# Antibody substitutions against a Devosia cupin

The target is a cupin from unclassified Devosia: MKQCKVIRGGEAFHGKQGLDYFTGVSAESAASEGICMHLLVMPPGGKARPHYHEAHETAIFMLEGSTSFHHGPNLEFLDVVNEGDFVYIPAGVPHQPFNPTDKVARALIARTDPNEQESVVLI

The starting antibody Fv, with its heavy (HC) and light (LC) chains each numbered sequentially: VH: QVQLVQSGAEVKKPGASVKVSCKAFGYTDTDYLIHWVRQAPGQGLEWVGWIDIDNGDTRYAQKFQGRVTMTRDTSISTAYMELSRLRSDDTAVYYCARNDVSGPSRGLAYWGQGTMVTVSS VL: DIQMTQSPSSVSASVGDRVTIACQASQSIIKLLNWYQQRPGKAPQLLIYKASNLQSGVPSRFSGSGSGTDFTLTINSLQPEDFATYYCQQYYSVPLTFGGGTKLEIK

Computed backbone of the complex, before any changes:
């Protein structure tokens, strides 16, 4: 029997790409079948490893603070993501987010995979 | 196993400069920060700043801004902290420390042995 | 700057006791707080990261809790090697700041 579910205060976990998350919606927490959503917390000086997501799209909303990220086939592009911005990351596109600022950055990360780490491929 | 080894103790006069080194062993990645933390005798821990080993970017606590310079030489896996215009209240043990970027922690998991810097007239 | 206030500044206890050390941040730091142990003459050692996560190799008698502004380090069944100074540290914003320390002494 499927039910709507409220996920309260998820557990922290550390991703393959070196990013820290708090669990929101996933197959494990909510029995989701096609999506996940987690809170990303990136302290000052935090930096992901370069990576891409095999077969799955990512959408991001920046809740607090700012980050930067390199992206593209050779990580040749650089963009700043400010509080209130949305980011779309296609499947297969290399990227490396980092926090060059003096305060924490927090973002909601949604992906078309019920298991957040399943599609992460390190470069 | 990650290990940080610092240069030896220094005795300096007020107004001089000191440069402390921190050599990293047990890994080849440059994808980490080296923090510098000091501790005056009988006192608590005080963050001085960090350097991003990958790109050389630095952040300093405001009280050290203008007197501290952090650099690195990735070819020998070594970070440096230089503190200028020394005062007697700069007398402290200076530690380098880092987090494990590949691990779950953002805490300072690896510490050097410390370098005593004594500033006396 | 975020001020970190530890209490008590010192505590005397016996082997086998339970000890609780408090740390308060001047603003919410979510759970971005570490705990360190420093024995006399030694570098600090990481005990707890992200408020409640035990660093590899740290005995299970250590635990951390809290979020927001109020955090606690608890040591169950105190051992002789636990007599040291304990520091909390926030990493929510630059400059990174430590609490003033809590010295745990043998009674």
């Amino acid at each position: 029997m499927k039910q709507c579910k409220v996920i309260r205060g998820g557990e922290a976990f550390h991703g393959k790409q070196g990013l820290d998350y708090f669990t929101g919606v996933s197959a494990e927490s909510a029995a989701s079948e096609g999506i996940c959503m987690h809170l990303l917390v990136m302290p000052p000086g935090g930096k992901a490893r370069p990576h891409y997501h095999e077969a799955h799209e990512t959408a991001i909303f920046m809740l607090e603070g700012s980050t930067s990220f390199h992206h593209g086939p050779n990580l040749e592009f650089l963009d700043v993501v400010n509080e209130g911005d949305f980011v779309y990351i296609p499947a297969g596109v290399p990227h490396q987010p980092f926090n060059p600022t003096d305060k924490v950055a927090r973002a909601l990360i949604a992906r078309t995979d019920p298991n957040e780490q399943e599609s992460v491929v390190l470069i | 196993q990650v290990q940080l080894v610092q240069s030896g103790a220094e005795v300096k006069k007020p107004g001089a400069s000191v440069k402390v080194s921190c050599k990293a062993f047990g890994y080849t990645d440059t994808d980490y920060l080296i923090h510098w933390v000091r501790q005056a005798p009988g006192q608590g821990l005080e963050w001085v700043g960090w350097i991003d080993i990958d790109n050389g970017d630095t952040r300093y606590a405001q009280k050290f801004q203008g007197r501290v310079t952090m650099t690195r030489d990735t070819s020998i896996s070594t970070a440096y902290m230089e503190l200028s215009r020394l005062r007697s209240d700069d007398t402290a043990v200076y530690y380098c420390a880092r987090n494990d970027v590949s691990g779950p922690s953002r805490g300072l998991a690896y510490w050097g042995q410390g370098t005593m810097v004594t500033v006396s007239s | 700057d975020i001020q970190m206030t530890q209490s008590p500044s010192s505590v005397s206890a016996s082997v086998g006791d339970r000890v609780t050390i408090a740390c308060q941040a001047s603003q919410s730091i979510i759970k971005l707080l570490n705990w360190y142990q420093q024995r006399p003459g030694k570098a600090p050692q990481l005990l707890i990261y992200k408020a409640s996560n035990l660093q590899s190799g740290v005995p299970s008698r250590f635990s951390g809790s809290g979020s927001g502004t109020d955090f606690t380090l608890t040591i169950n069944s105190l051992q002789p090697e636990d007599f040291a100074t304990y520091y909390c540290q926030q990493y929510y914003s630059v400059p990174l700041t430590f609490g003033g320390g809590t010295k745990l002494e043998i009674k």

All structures here, and all judgments of whether binding rises, falls or holds, are computed rather than measured.

## Trial 1: LC Y91I

How does the LC Y91I substitution alter the interaction between binder and target?

Result: The predicted interaction is essentially unaltered, so the starting design remains the incumbent. In CDR-L3, tyrosine and isoleucine both rest against target P43, which HC S105 now also touches. This proline contact appears not to require an aromatic ring.

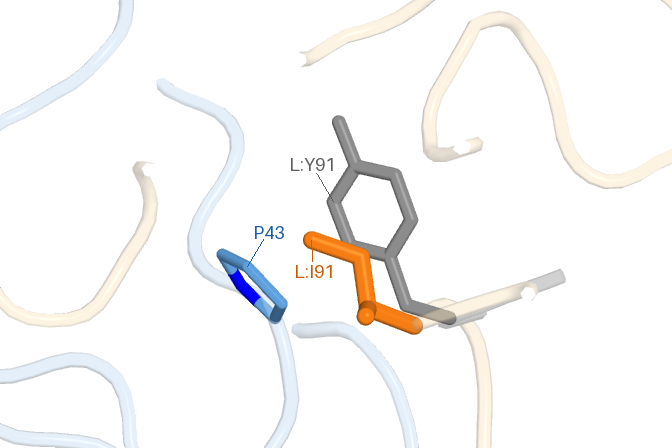
LC Y91I beside target P43, with the old side chain in gray, the new one in orange and the target in blue. Dashes in these pictures mark polar contacts in a single prediction; the text goes by what most predictions agree on, which may be fewer bonds.

## Trial 2: HC R59E

Is HC R59E an upgrade over the incumbent for binding?

Result: No, it is a predicted downgrade and is dropped. The CDR-H2 arginine hydrogen-bonds to the backbone of target P100 and forms a salt bridge with target D102. The glutamate variant cannot be placed reliably, but a negative charge near D102 plausibly turns attraction into repulsion.

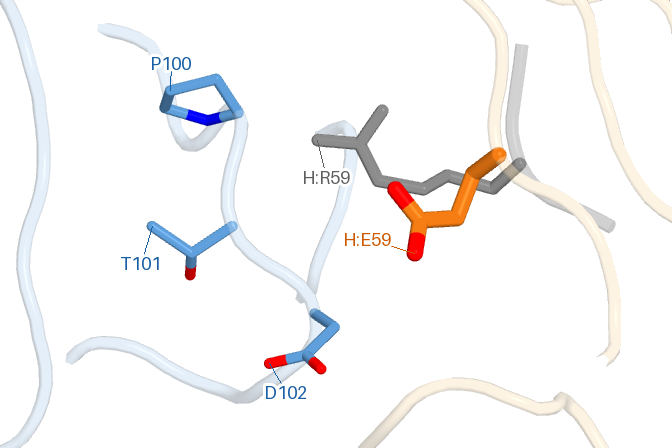
HC R59E with target P100, T101 and D102.

## Trial 3: HC R106V

How does HC R106V change affinity for the target?

Result: Predicted affinity stays about the same, and the incumbent stands. The CDR-H3 arginine only grazes target H14, and valine makes no lasting contact, so there seems to be little to lose in this design.

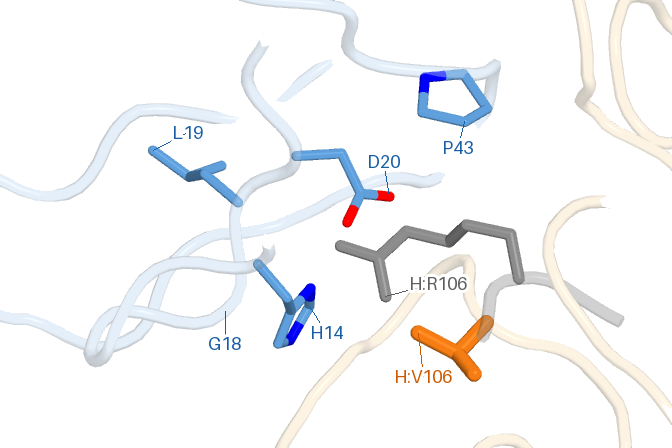
HC R106V with target H14, G18, D20 and P43.

## Trial 4: LC V94L

Does LC V94L strengthen the binder's hold on the target?

Result: Yes, it strengthens modelled binding and becomes the incumbent. Like valine, leucine at this CDR-L3 position lies against target P44 and D102 and shares a backbone hydrogen bond with D102. Its longer nonpolar side chain may fit these loops better. Elsewhere, HC D31 gains a salt bridge to target K47 and HC L33 eases off target G45, so the benefit could be partly indirect.

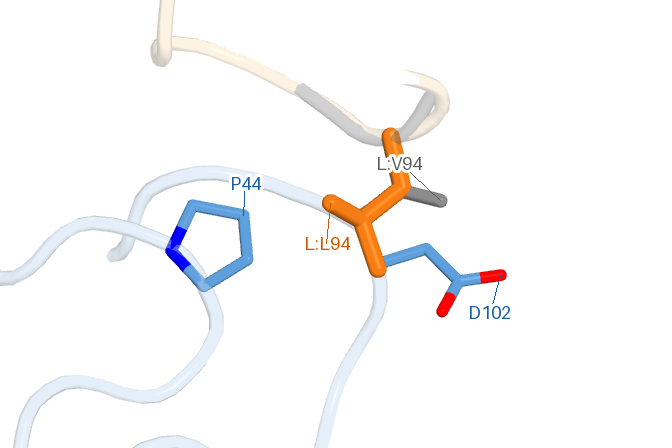
LC V94L with target P44 and D102.

## Trial 5: HC W50L

What is the expected binding outcome of HC W50L?

Result: Greatly diminished binding is expected, so tryptophan stays. Its broad ring in CDR-H2 covers target P44 and G45, while the leucine variant has no dependable modelled position. Glycine leaves the backbone exposed, and a flat ring probably suits this surface better than a smaller, branched side chain.

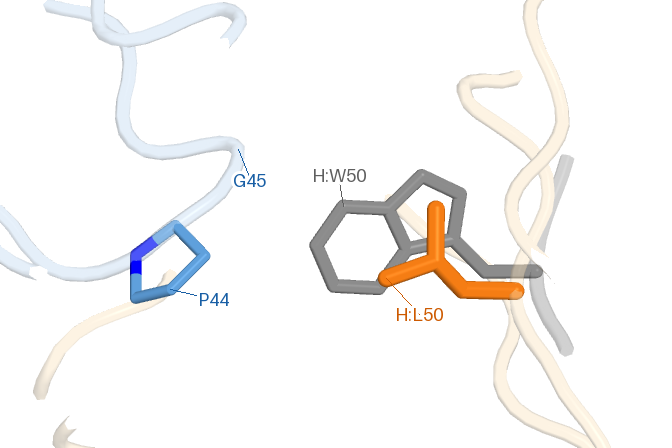
HC W50L with target P44 and G45.

## Trial 6: LC L94Y

Does LC L94Y make the antibody bind the target better?

Result: No, it is predicted to bind far worse, and leucine is kept. Leucine fits against target P44 and D102, with a backbone hydrogen bond to D102, whereas the arrangement with tyrosine is uncertain. Since valine and leucine are both accommodated, the likely problem is a ring too bulky for the space.

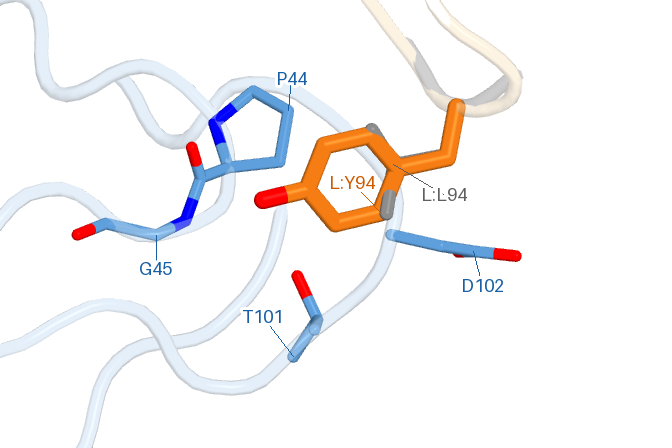
LC L94Y with target P44, G45, T101 and D102.

## Trial 7: HC S102G

How does the HC S102G substitution alter the interaction?

Result: The computed interaction is much the same, so serine remains. In CDR-H3 it leans on target H14 and hydrogen-bonds to it through the binder's backbone. Glycine merely brushes target H14 and G18, but HC P104 gains contact with target G45, which may offset the loss.

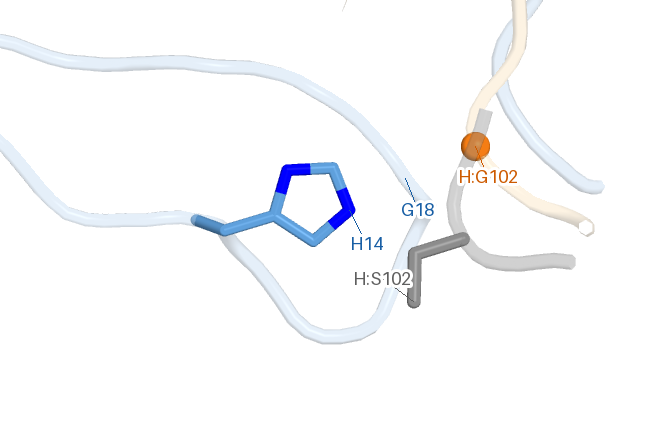
HC S102G with target H14 and G18.

## Trial 8: HC V101Y

Is HC V101Y an upgrade over the incumbent for binding?

Result: No, it is predicted to be a sideways move and is not kept. Valine and tyrosine at this CDR-H3 position both only skim target R49, so the added bulk finds no substantial new contact.

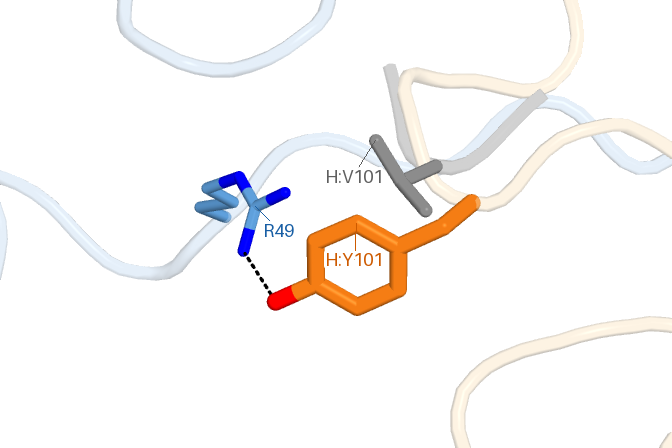
HC V101Y with target R49.

## Trial 9: LC K31N

How does LC K31N change affinity for the target?

Result: It raises predicted affinity and joins LC V94L in the incumbent. The CDR-L1 lysine lies against target F22, whereas asparagine touches target A12 and F22 only lightly. HC S102 also loses its backbone hydrogen bond to target H14. These contacts do not explain the gain, though removing a charge from beside a nonpolar ring may help.

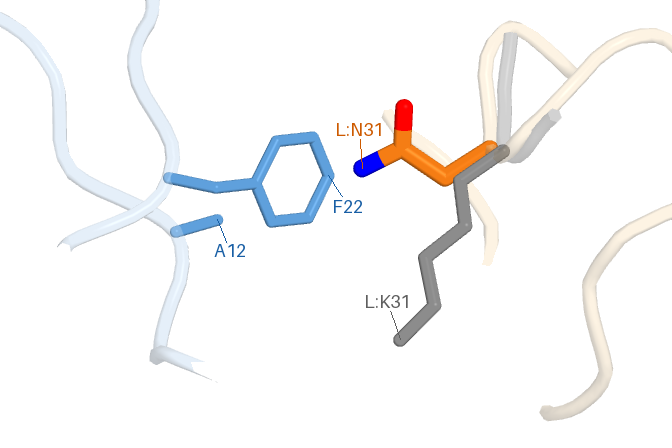
LC K31N with target A12 and F22.

## Trial 10: HC V101Q

Does HC V101Q strengthen the binder's hold on the target?

Result: Yes, modelled binding is stronger, and the substitution is carried forward. Valine has no persistent contact in the incumbent. Glutamine hydrogen-bonds to the backbone of target G45, rests against target K47 and pairs its own backbone with that of K47. HC S102 also regains its hydrogen bond to target H14. A polar side chain may help CDR-H3 settle along the exposed backbone of this target loop.

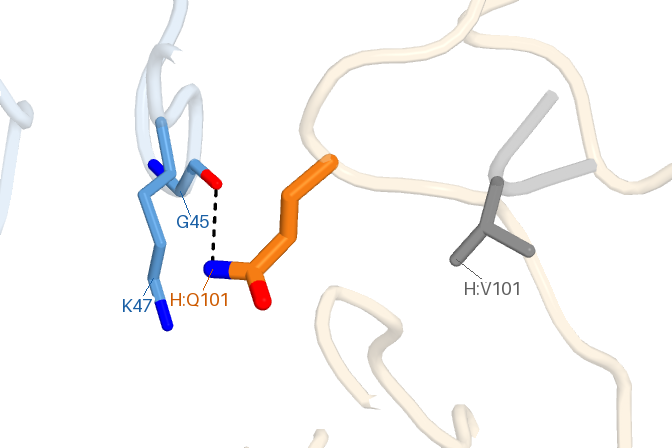
HC V101Q with target G45 and K47, the old binder overlaid on the new pose.

## Trial 11: HC R59I

What is the expected binding outcome of HC R59I?

Result: Diminished binding is expected, so arginine stays. In the incumbent it hydrogen-bonds to the backbone of target P100 and lies against target T101, while isoleucine keeps no regular contact. With both glutamate and isoleucine faring worse, arginine's reach and hydrogen-bond donors probably matter, beyond simply avoiding a negative charge.

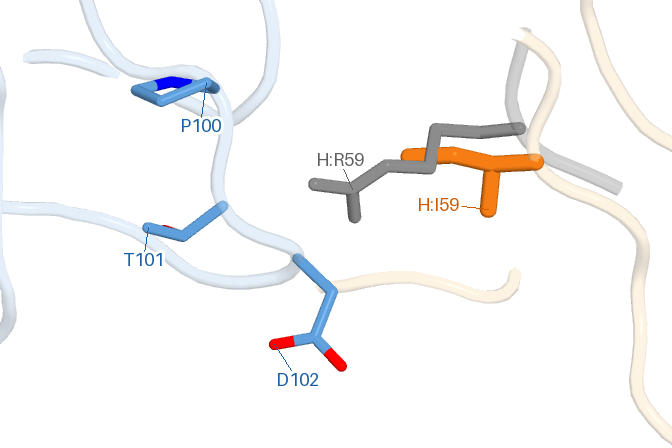
HC R59I with target P100, T101 and D102.

## Trial 12: HC D54E

Does HC D54E make the antibody bind the target better?

Result: No, predicted binding stays about the same, and the incumbent holds. Either acid in CDR-H2 forms a salt bridge with target K47, and an added hydrogen bond from HC Q101 to K47 brings no clear benefit. The flexible lysine can apparently meet an acid of either length.

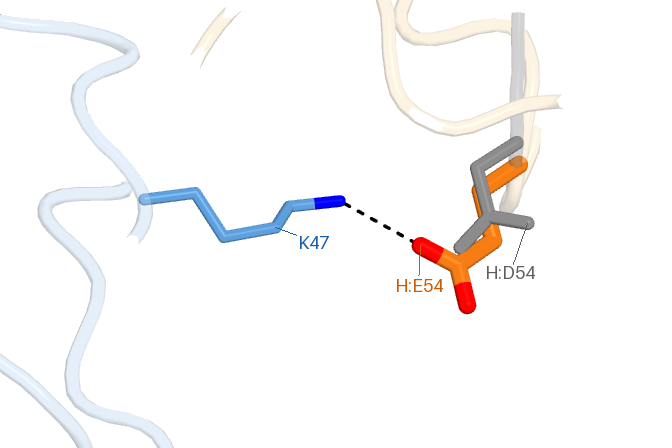
HC D54E with target K47.

## Trial 13: HC L33F

How does the HC L33F substitution alter the interaction?

Result: The modelled interaction is about as strong as before, so leucine is retained. In CDR-H1, leucine hardly reaches target G45, while phenylalanine sits against it. However, HC Q101 loses its hydrogen bond to the G45 backbone, so the changes may cancel.

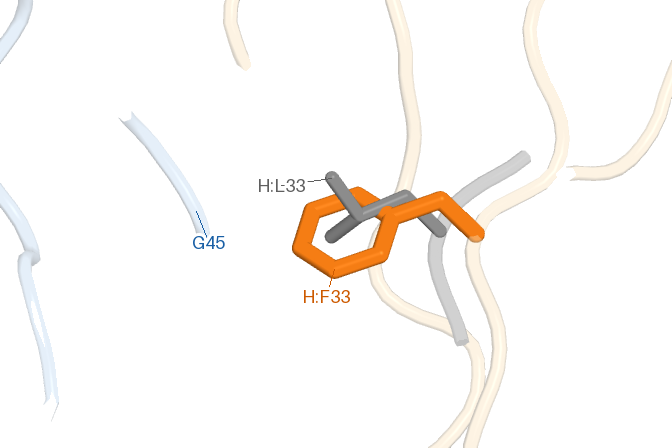
HC L33F with target G45.

## Trial 14: HC Q101H

Is HC Q101H an upgrade over the incumbent for binding?

Result: No, the prediction is a sideways move, and glutamine stays. Histidine makes no stable contact, giving up glutamine's hydrogen bonds to target G45 and K47, and HC R106 comes away from target P43. The contacts do not explain the tie, which cautions against crediting glutamine's earlier gain to its hydrogen bonds alone.

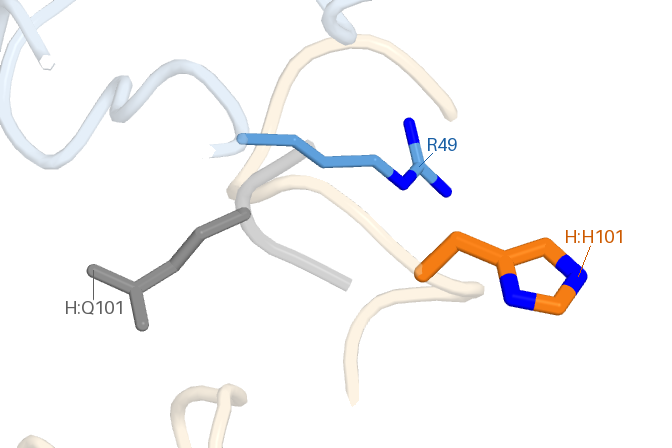
HC Q101H with target R49, the old binder overlaid on the new pose.

## Trial 15: HC D31W

How does HC D31W change affinity for the target?

Result: Computed affinity is roughly unchanged, and the incumbent stands. The CDR-H1 aspartate forms a salt bridge with target K47. Tryptophan instead spreads over target Q17, G18, K47, A48 and R49 and hydrogen-bonds to the backbone of K47 and A48. HC D29 gains a salt bridge to target R49, and HC S102 and P104 meet target H14 and K47, respectively. Meanwhile, HC Q101 loses its hold on target G45 and K47, so the new contacts seem to replace old ones without a net gain.

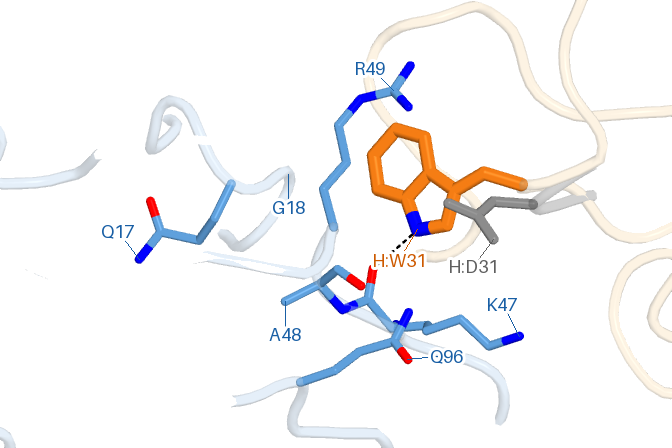
HC D31W with target Q17, G18, K47, A48 and R49.

## Trial 16: LC S93N

Does LC S93N strengthen the binder's hold on the target?

Result: No, predicted binding stays roughly where it was, and serine is kept. Both residues in CDR-L3 touch target K103, and asparagine adds a hydrogen bond to the backbone of target V104. LC I30 gains contact with target V41, but LC L32 leaves target V104 and HC R106 leaves target P43, which may balance the gains.

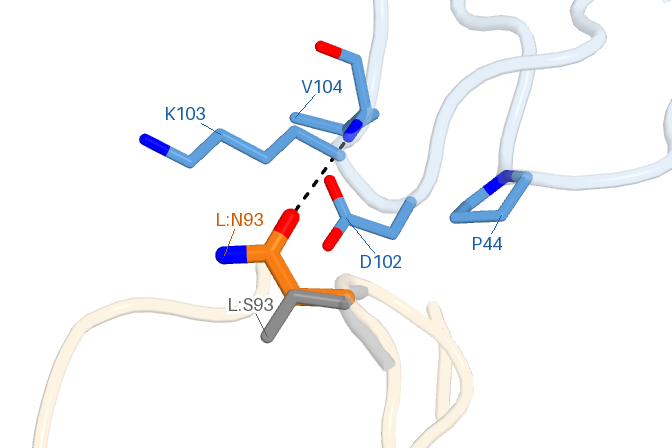
LC S93N with target P44, D102, K103 and V104.

## The best design

The overall best design carries LC V94L + LC K31N + HC V101Q. It is predicted to bind far better than the start, with a confidently modelled interface.

Its sequence: VH: QVQLVQSGAEVKKPGASVKVSCKAFGYTDTDYLIHWVRQAPGQGLEWVGWIDIDNGDTRYAQKFQGRVTMTRDTSISTAYMELSRLRSDDTAVYYCARNDQSGPSRGLAYWGQGTMVTVSS VL: DIQMTQSPSSVSASVGDRVTIACQASQSIINLLNWYQQRPGKAPQLLIYKASNLQSGVPSRFSGSGSGTDFTLTINSLQPEDFATYYCQQYYSLPLTFGGGTKLEIK

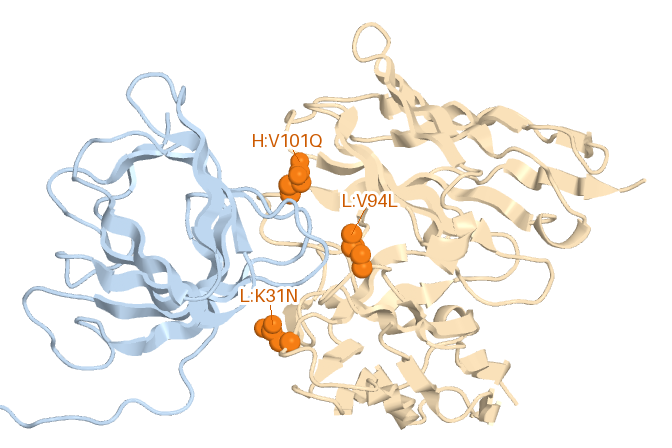
The whole final complex, with the target in pale blue, the binder in pale orange and the side chains that differ from the start as orange spheres.

## What this target wants from a binder

The predictions favor well-fitted nonpolar cover for target P44 and G45: a broad aromatic ring at HC 50 and a medium aliphatic side chain at LC 94, where leucine outranks valine. They also favor arginine at HC 59 to reach the backbone of target P100, asparagine over lysine at LC 31 beside target F22, and polar glutamine or histidine at HC 101.

In the best model, acidic HC D31, D52 and D54 surround target K47, LC K50 pairs with target D20, and LC Y92 hydrogen-bonds to target E64 and V104. Of these binder positions, only HC 31 and 54 are varied, and each tolerates its substitution.

The predictions argue against shrinking HC W50 to leucine, putting a bulky ring at LC 94, or replacing HC R59 with an acidic or short nonpolar residue. They also give little reward to new contacts that come at the expense of existing ones.